# Side-chain swaps in a minibinder against an NTF2-related export protein

A protein surface rich in charged side chains is a difficult one to grip. Those groups are already well solvated, so a binder has to replace the water it displaces with suitable partners while also burying some nonpolar surface. Here a 69-residue minibinder meets that problem on an NTF2-related export protein from Parasitengona, possibly one domain of it.

Target sequence: MQNSAEVKIAESCDYGKQFAEIFYEKLDKGRHSLLKLYHREATLVWNGNAVKGNGDIVVFFEKLPGSETHLLSVDAQPVEDLPQIQNQKMMSVLCSGKMKFPSASNNFMNFTESFLLVAETDNDSHVWKIISDVYRTH

Starting binder: MFDVLRDRFGFDIAEPDDRLFVAESLADRSGVSLAAALRFLDEGPRTPEGRRAYAAFYDTYGRFYDRAR

The predicted pose of the binder on its target:
């Protein structure tokens, strides 16, 4: 039997990187569409300001000035420390890069953003949604 | 082929907003026009432009379809 745990870790890392690229593409060019990336009960902490629920999170983002993002690094891994209730799978995605809000400032500022993704699974699909999102400007 | 959009990413290309988002992303990544990307979503990779859109589609979405088997 092939080592399926190593295969699943590699697939999770690869998916997490692609997820991050899609996220910042949406943030910069289609913030309304971020709604589909967040779990209904997601929490965002943006520079210490907490927002709960996917609807309120999208409203928060739509009130931010337009952004330009240069994503520099993505580190993703599955979260497998302890049994989850109902065998729910999670993935950690840590991003860093530079972000500019041109209407507010002409300077890129460094940022880090940490996502915790949870898999929403039914018989035919396995869709990852953000359950926790922590953003920090540096 | 397009089932991965729904099954792994939660996008429904029958919905206008999701369809437009995916088509714009494919056009940006592949260099084809938006019209060509939309045609690819309807017809698959039947033209040279469609095959370029398919390459972007595979890199972005399609490669995740069978990875769990």
């Amino acid at each position: 039997m092939q080592n399926s745990a190593e295969v699943k870790i590699a697939e999770s890392c690869d998916y997490g990187k692609q997820f991050a690229e899609i996220f910042y593409e949406k943030l910069d060019k289609g913030r309304h569409s971020l709604l589909k990336l967040y779990h209904r009960e997601a929490t965002l902490v943006w520079n210490g300001n907490a927002v709960k629920g996917n609807g309120d999170i999208v409203v928060f983002f739509e009130k931010l000035p337009g952004s330009e993002t240069h994503l520099l690094s993505v580190d993703a891994q599955p979260v497998e420390d302890l049994p989850q209730i109902q065998n729910q799978k999670m993935m950690s995605v840590l991003c860093s890069g530079k972000m500019k809000f041109p209407s507010a400032s002409n300077n890129f500022m460094n940022f880090t953003e940490s996502f915790l993704l949870v898999a929403e699974t039914d018989n035919d699909s396995h869709v990852w949604k953000i359950i926790s999102d922590v953003y920090r400007t540096h | 082929m397009f089932d991965v959009l729904r099954d792994r990413f939660g996008f429904d290309i029958a919905e206008p907003d999701d369809r437009l988002f995916v088509a714009e992303s494919l056009a940006d990544r592949s260099g084809v026009s938006l019209a060509a990307a939309l045609r690819f979503l309807d017809e698959g990779p039947r033209t040279p432009e469609g095959r370029r859109a398919y390459a972007a589609f595979y890199d972005t979405y399609g490669r995740f379809y069978d990875r769990a088997r």

All structures and effects on binding are computed from modelled interfaces, and none is measured. Each variant is made from, and compared with, the incumbent, the best design so far. The first incumbent is the starting binder, which has no reliable placement on the target.

## The binder's helices

R29M, in helix 2, likely disfavors complex formation. It trades a positive charge for a nonpolar chain, but neither version docks with confidence, so contacts cannot explain the result.

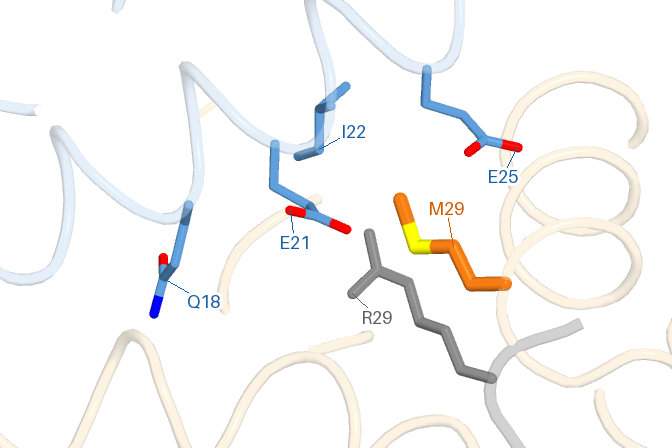
R29M near target Gln18, Glu21, Ile22 and Glu25, with the old side chain gray, the new one orange and target residues blue. Dashes in these pictures mark polar contacts in a single prediction; some don't hold up in repeat predictions, and the text doesn't count them.

The F9G swap, in helix 1, is predicted to compromise affinity. The pose remains uncertain. Glycine removes an aromatic ring and tends to loosen helices, and either could contribute.

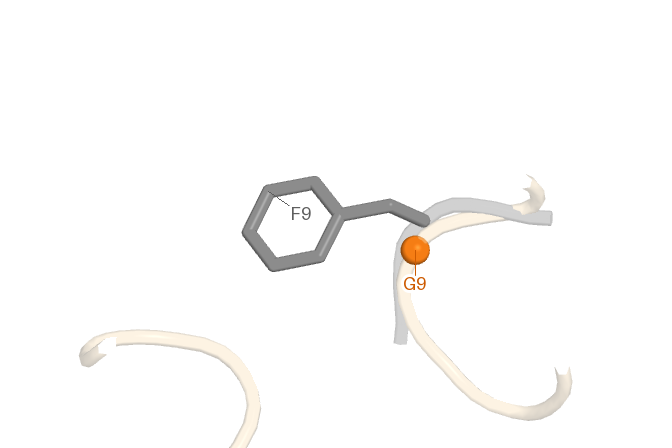
F9G, with the old binder laid onto the new pose and no target residue near enough to draw.

Next to the incumbent, the D17E variant is expected to bind about equally well. This helix 2 acid gains a methylene and keeps its charge, and the binder still has no settled position. The swap is not kept.

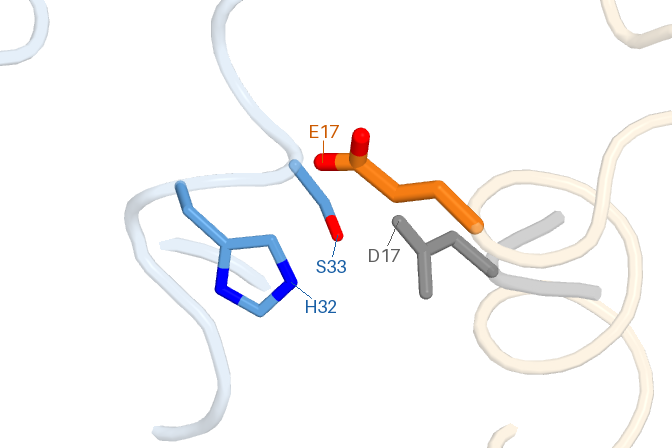
D17E near target His32 and Ser33.

T60L, in helix 4, likely disfavors complex formation. A small hydroxyl-bearing residue becomes larger and greasier, but without a trustworthy pose the cause is unclear.

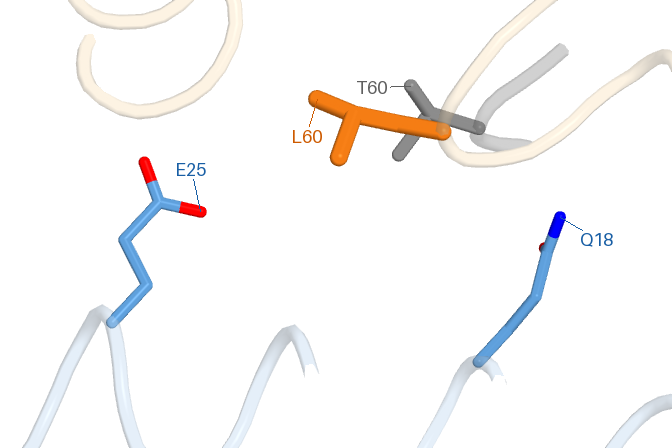
T60L near target Gln18 and Glu25.

## Helix 1, the tail and the charged contacts

Together, D7F and R67Y boost predicted affinity, and both carry forward. The binder now has a defined pose. In helix 1, Phe7 rests against target Asp124 and Ser125, and its backbone hydrogen-bonds to the backbone of target His126. In the C-terminal tail, Tyr67 lies against target Glu11 and Asp14 and hydrogen-bonds to the latter. Removing an acid beside Asp124 may relieve repulsion, but neither swap can be credited alone.

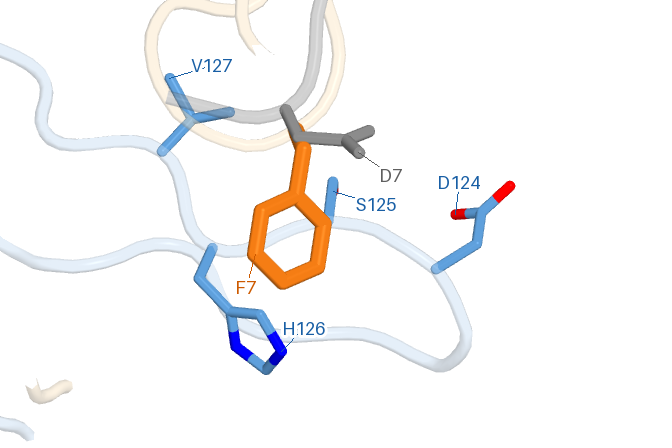
D7F beside target Asp124, Ser125, His126 and Val127.

Against this new incumbent, the D28N variant is predicted to bind far worse. Asp28, in helix 2, forms a salt bridge with target Lys29 while sitting near the like charge of target Glu25. With the neutral amide, the pose becomes unreliable, suggesting that the bridge is worth more than the repulsion costs.

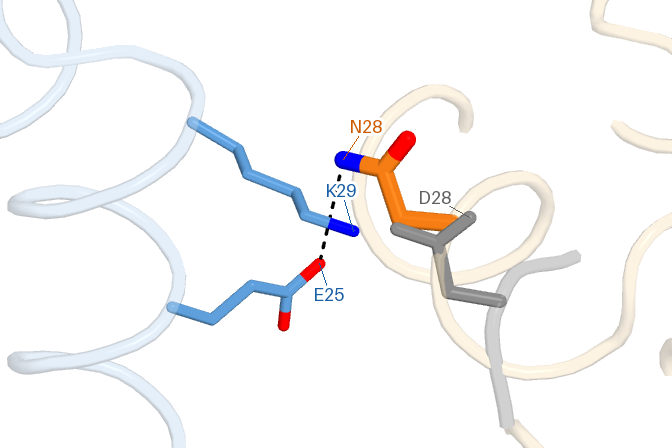
D28N with target Glu25 and Lys29.

R63Q likely disfavors complex formation by a large margin. Arg63, in helix 4, pairs with target Asp14. Glutamine is shorter and uncharged, and the loss of that salt bridge probably explains why the binder no longer docks convincingly.

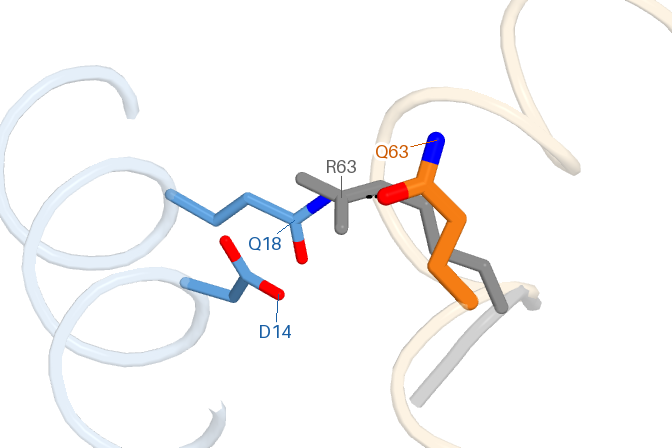
R63Q with target Asp14 and Gln18.

The R6N swap severely compromises predicted affinity. Arg6 links helix 1 to target Asp124 through a salt bridge. Asparagine has neither the reach nor the charge to replace it, a plausible reason why the placement again turns uncertain.

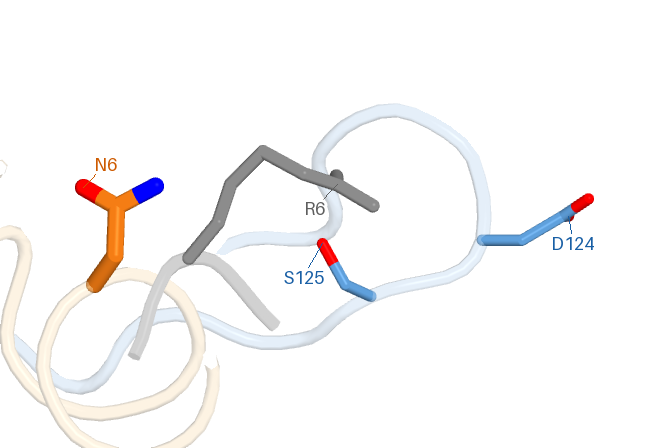
R6N with target Asp124 and Ser125.

Compared with the incumbent, the D18E variant is expected to bind much more weakly. Asp18, in helix 2, nestles against target Lys36 and pairs with its charge. Glutamate is just as negative, yet yields no dependable pose, so side-chain length or local backbone preference appears to matter too.

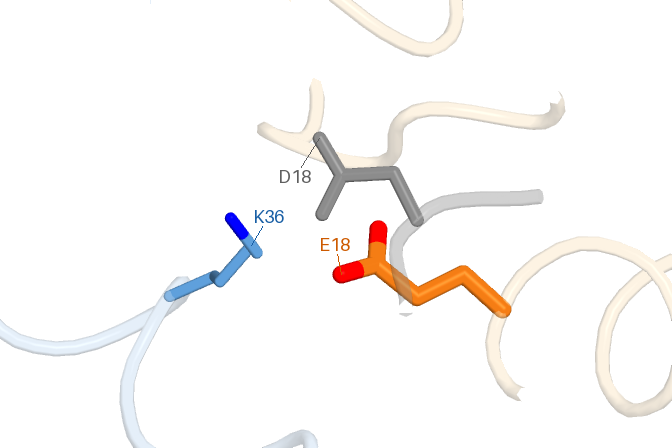
D18E with target Lys36.

## The target's loop and helical face

F7L likely favors complex formation, and this variant becomes the incumbent. Leu7 keeps the contacts with target Asp124 and Ser125 and the backbone bond to His126, while binder Arg8 gains a hydrogen bond to the Asp124 backbone. The smaller side chain may let helix 1 settle more closely against this loop.

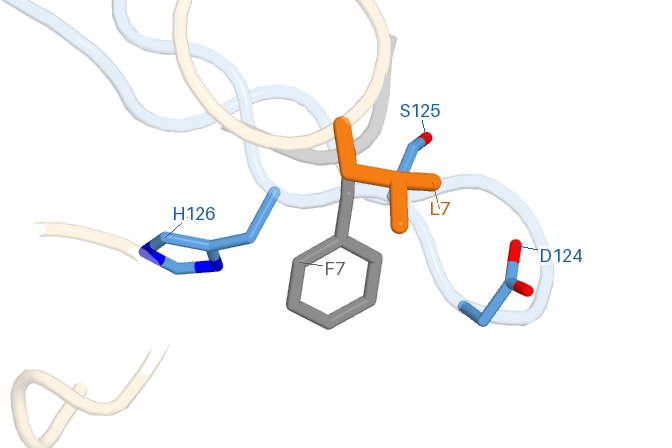
F7L beside target Asp124, Ser125 and His126.

The A68I swap, in the tail, is predicted to compromise affinity. Ala68 offers a backbone hydrogen bond to target Glu11. Isoleucine keeps it, adds another to His126 and touches target Glu11, Ser12, Tyr15, Met91 and Trp128, though binder Arg69 loses contact with His126. The added contacts do not explain the decline; the β-branched shape may fit poorly.

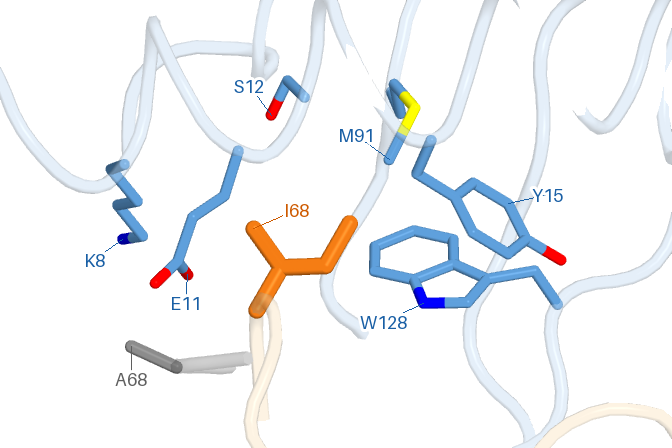
A68I among target Lys8, Glu11, Ser12, Tyr15, Met91 and Trp128.

Next to the incumbent, the F21M variant is predicted to bind better, and it is carried forward. Phe21, in helix 2, lies across target Ile22, Glu25 and Lys26, whereas methionine touches Lys26 and Ser33. Binder Phe11 gains contact with target Leu37, while binder Asp18 and Arg69 lose their packing against Lys36 and His126, respectively. A flexible chain may suit this largely polar patch better than a rigid ring.

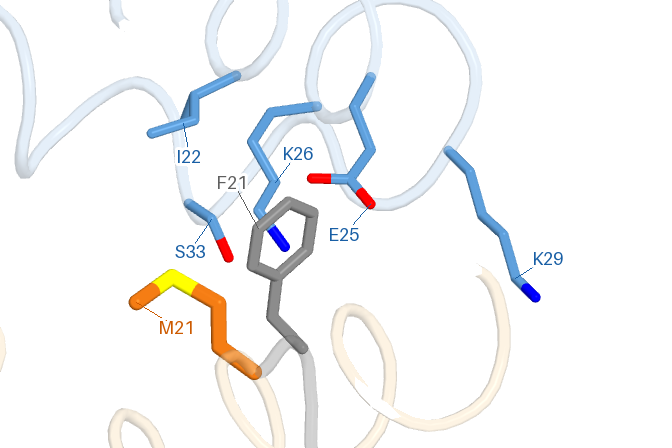
F21M among target Ile22, Glu25, Lys26, Lys29 and Ser33.

Y67F likely disfavors complex formation strongly. Tyr67 lies against target Glu11 and Asp14, whereas phenylalanine leaves Asp14 and contacts Glu11, Ser12, Tyr15, Met91 and Trp128. The hydroxyl, which bonded to Asp14 in an earlier model, may be what holds the ring beside the acids.

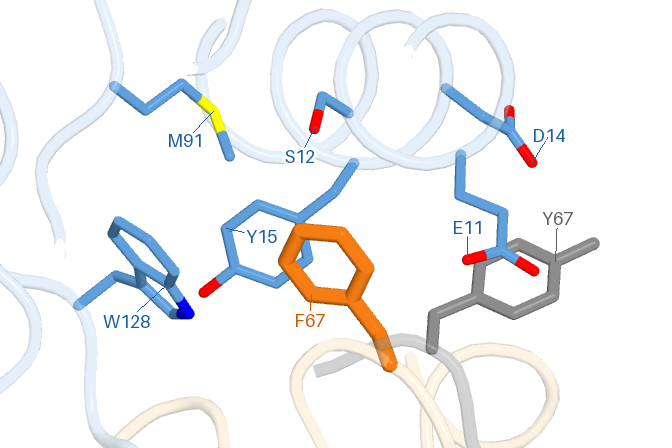
Y67F among target Glu11, Ser12, Asp14, Tyr15, Met91 and Trp128.

The R8K swap lowers predicted affinity. Arg8, in helix 1, hydrogen-bonds to the backbone of target Asp124 and leans on His126. Lysine retains only the bond from its own backbone to target Tyr15, and a new contact between binder Tyr67 and target Met91 does not compensate. Since the charge is unchanged, arginine's flat guanidinium group and its multiple donors probably matter.

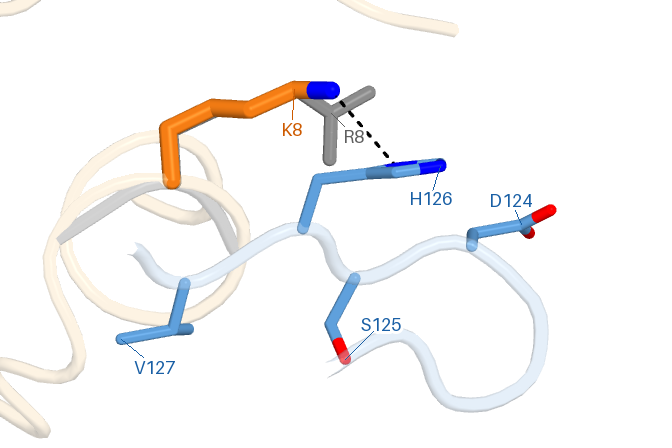
R8K beside target Asp124, Ser125, His126 and Val127.

Relative to the incumbent, the variant combining R8N and F9M is expected to bind far worse. It gives up both the arginine at the target loop and the ring of Phe9, which covers target Tyr15 and Ile22. No credible pose remains, and the loss cannot be divided between the swaps.

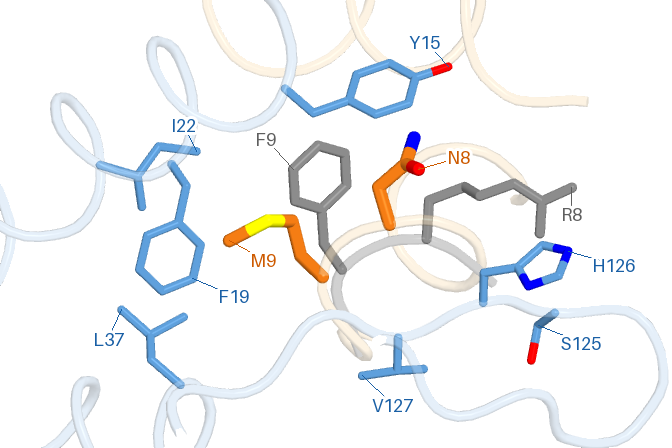
R8N and F9M with target Tyr15, Phe19, Ile22, Leu37, Ser125, His126 and Val127.

F11L likely disfavors complex formation markedly. Phe11, in the loop after helix 1, sits against target Lys36 and Leu37. Leucine touches Ile22 instead, and the pose shifts. Binder Leu7 trades its backbone bond with target His126 for one with Trp128, and both Leu7 and binder Arg8 lose their hold on Asp124. The larger ring seems to help keep helix 1 in register.

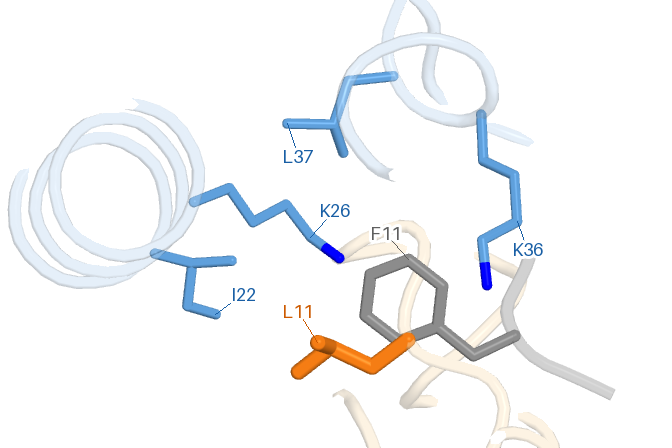
F11L with target Ile22, Lys26, Lys36 and Leu37.

The A68F swap boosts predicted affinity and is kept. In this incumbent, Ala68 only grazes target His126. Phe68 makes backbone hydrogen bonds to target Glu11 and His126 and fits against both, as well as Tyr15, Met91 and Trp128. Isoleucine reached much the same patch in an earlier background without benefit, so a flat ring among these aromatic residues probably counts for more than bulk alone.

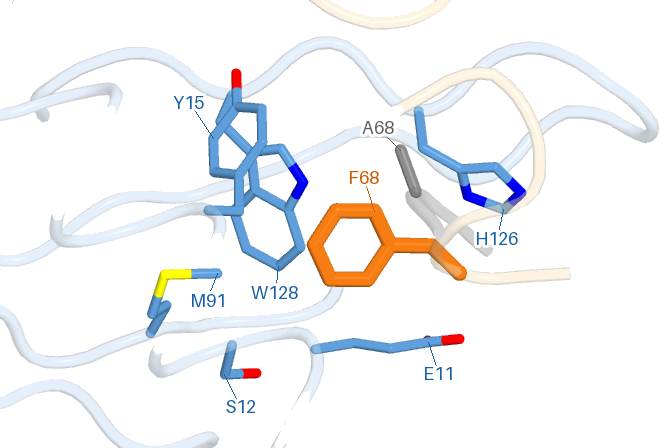
A68F among target Glu11, Ser12, Tyr15, Met91, His126 and Trp128.

## What the target wants

The best design overall carries D7L, F21M, R67Y and A68F. Its modelled interface is confident, and it is predicted to bind far better than the starting binder.

Final binder: MFDVLRLRFGFDIAEPDDRLMVAESLADRSGVSLAAALRFLDEGPRTPEGRRAYAAFYDTYGRFYDYFR

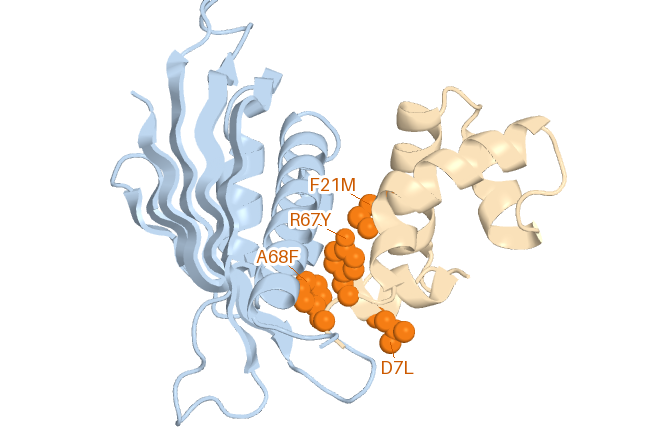
The final complex, with the target pale blue, the binder pale orange and side chains that differ from the start as orange spheres.

The predictions favor aromatic rings on the target's nonpolar patches: binder Phe68 by Tyr15, Met91 and Trp128, Phe11 by Leu37, and Phe9 over Tyr15 and Ile22. Binder Phe64 also contacts target Tyr15, although it is never varied. On more polar ground they prefer binder Leu7 and Met21 to phenylalanine, with Arg8 gripping the target's Asp124–His126 loop.

Around these contacts, the models favor well-matched polar partners. Binder Arg63 and Tyr67 engage target Asp14, while binder Asp18 and Asp28 pair with target Lys36 and Lys29. In the final model, binder Ser25 and Arg29 meet target Glu25, and binder Arg69 bridges to target Asp124, a role that Arg6 plays earlier.

The predictions argue against neutralizing binder residues that form salt bridges, removing the Tyr67 hydroxyl or placing isoleucine at position 68. They also warn against treating similar side chains as interchangeable, since D18E, R8K and F11L each weaken modelled binding.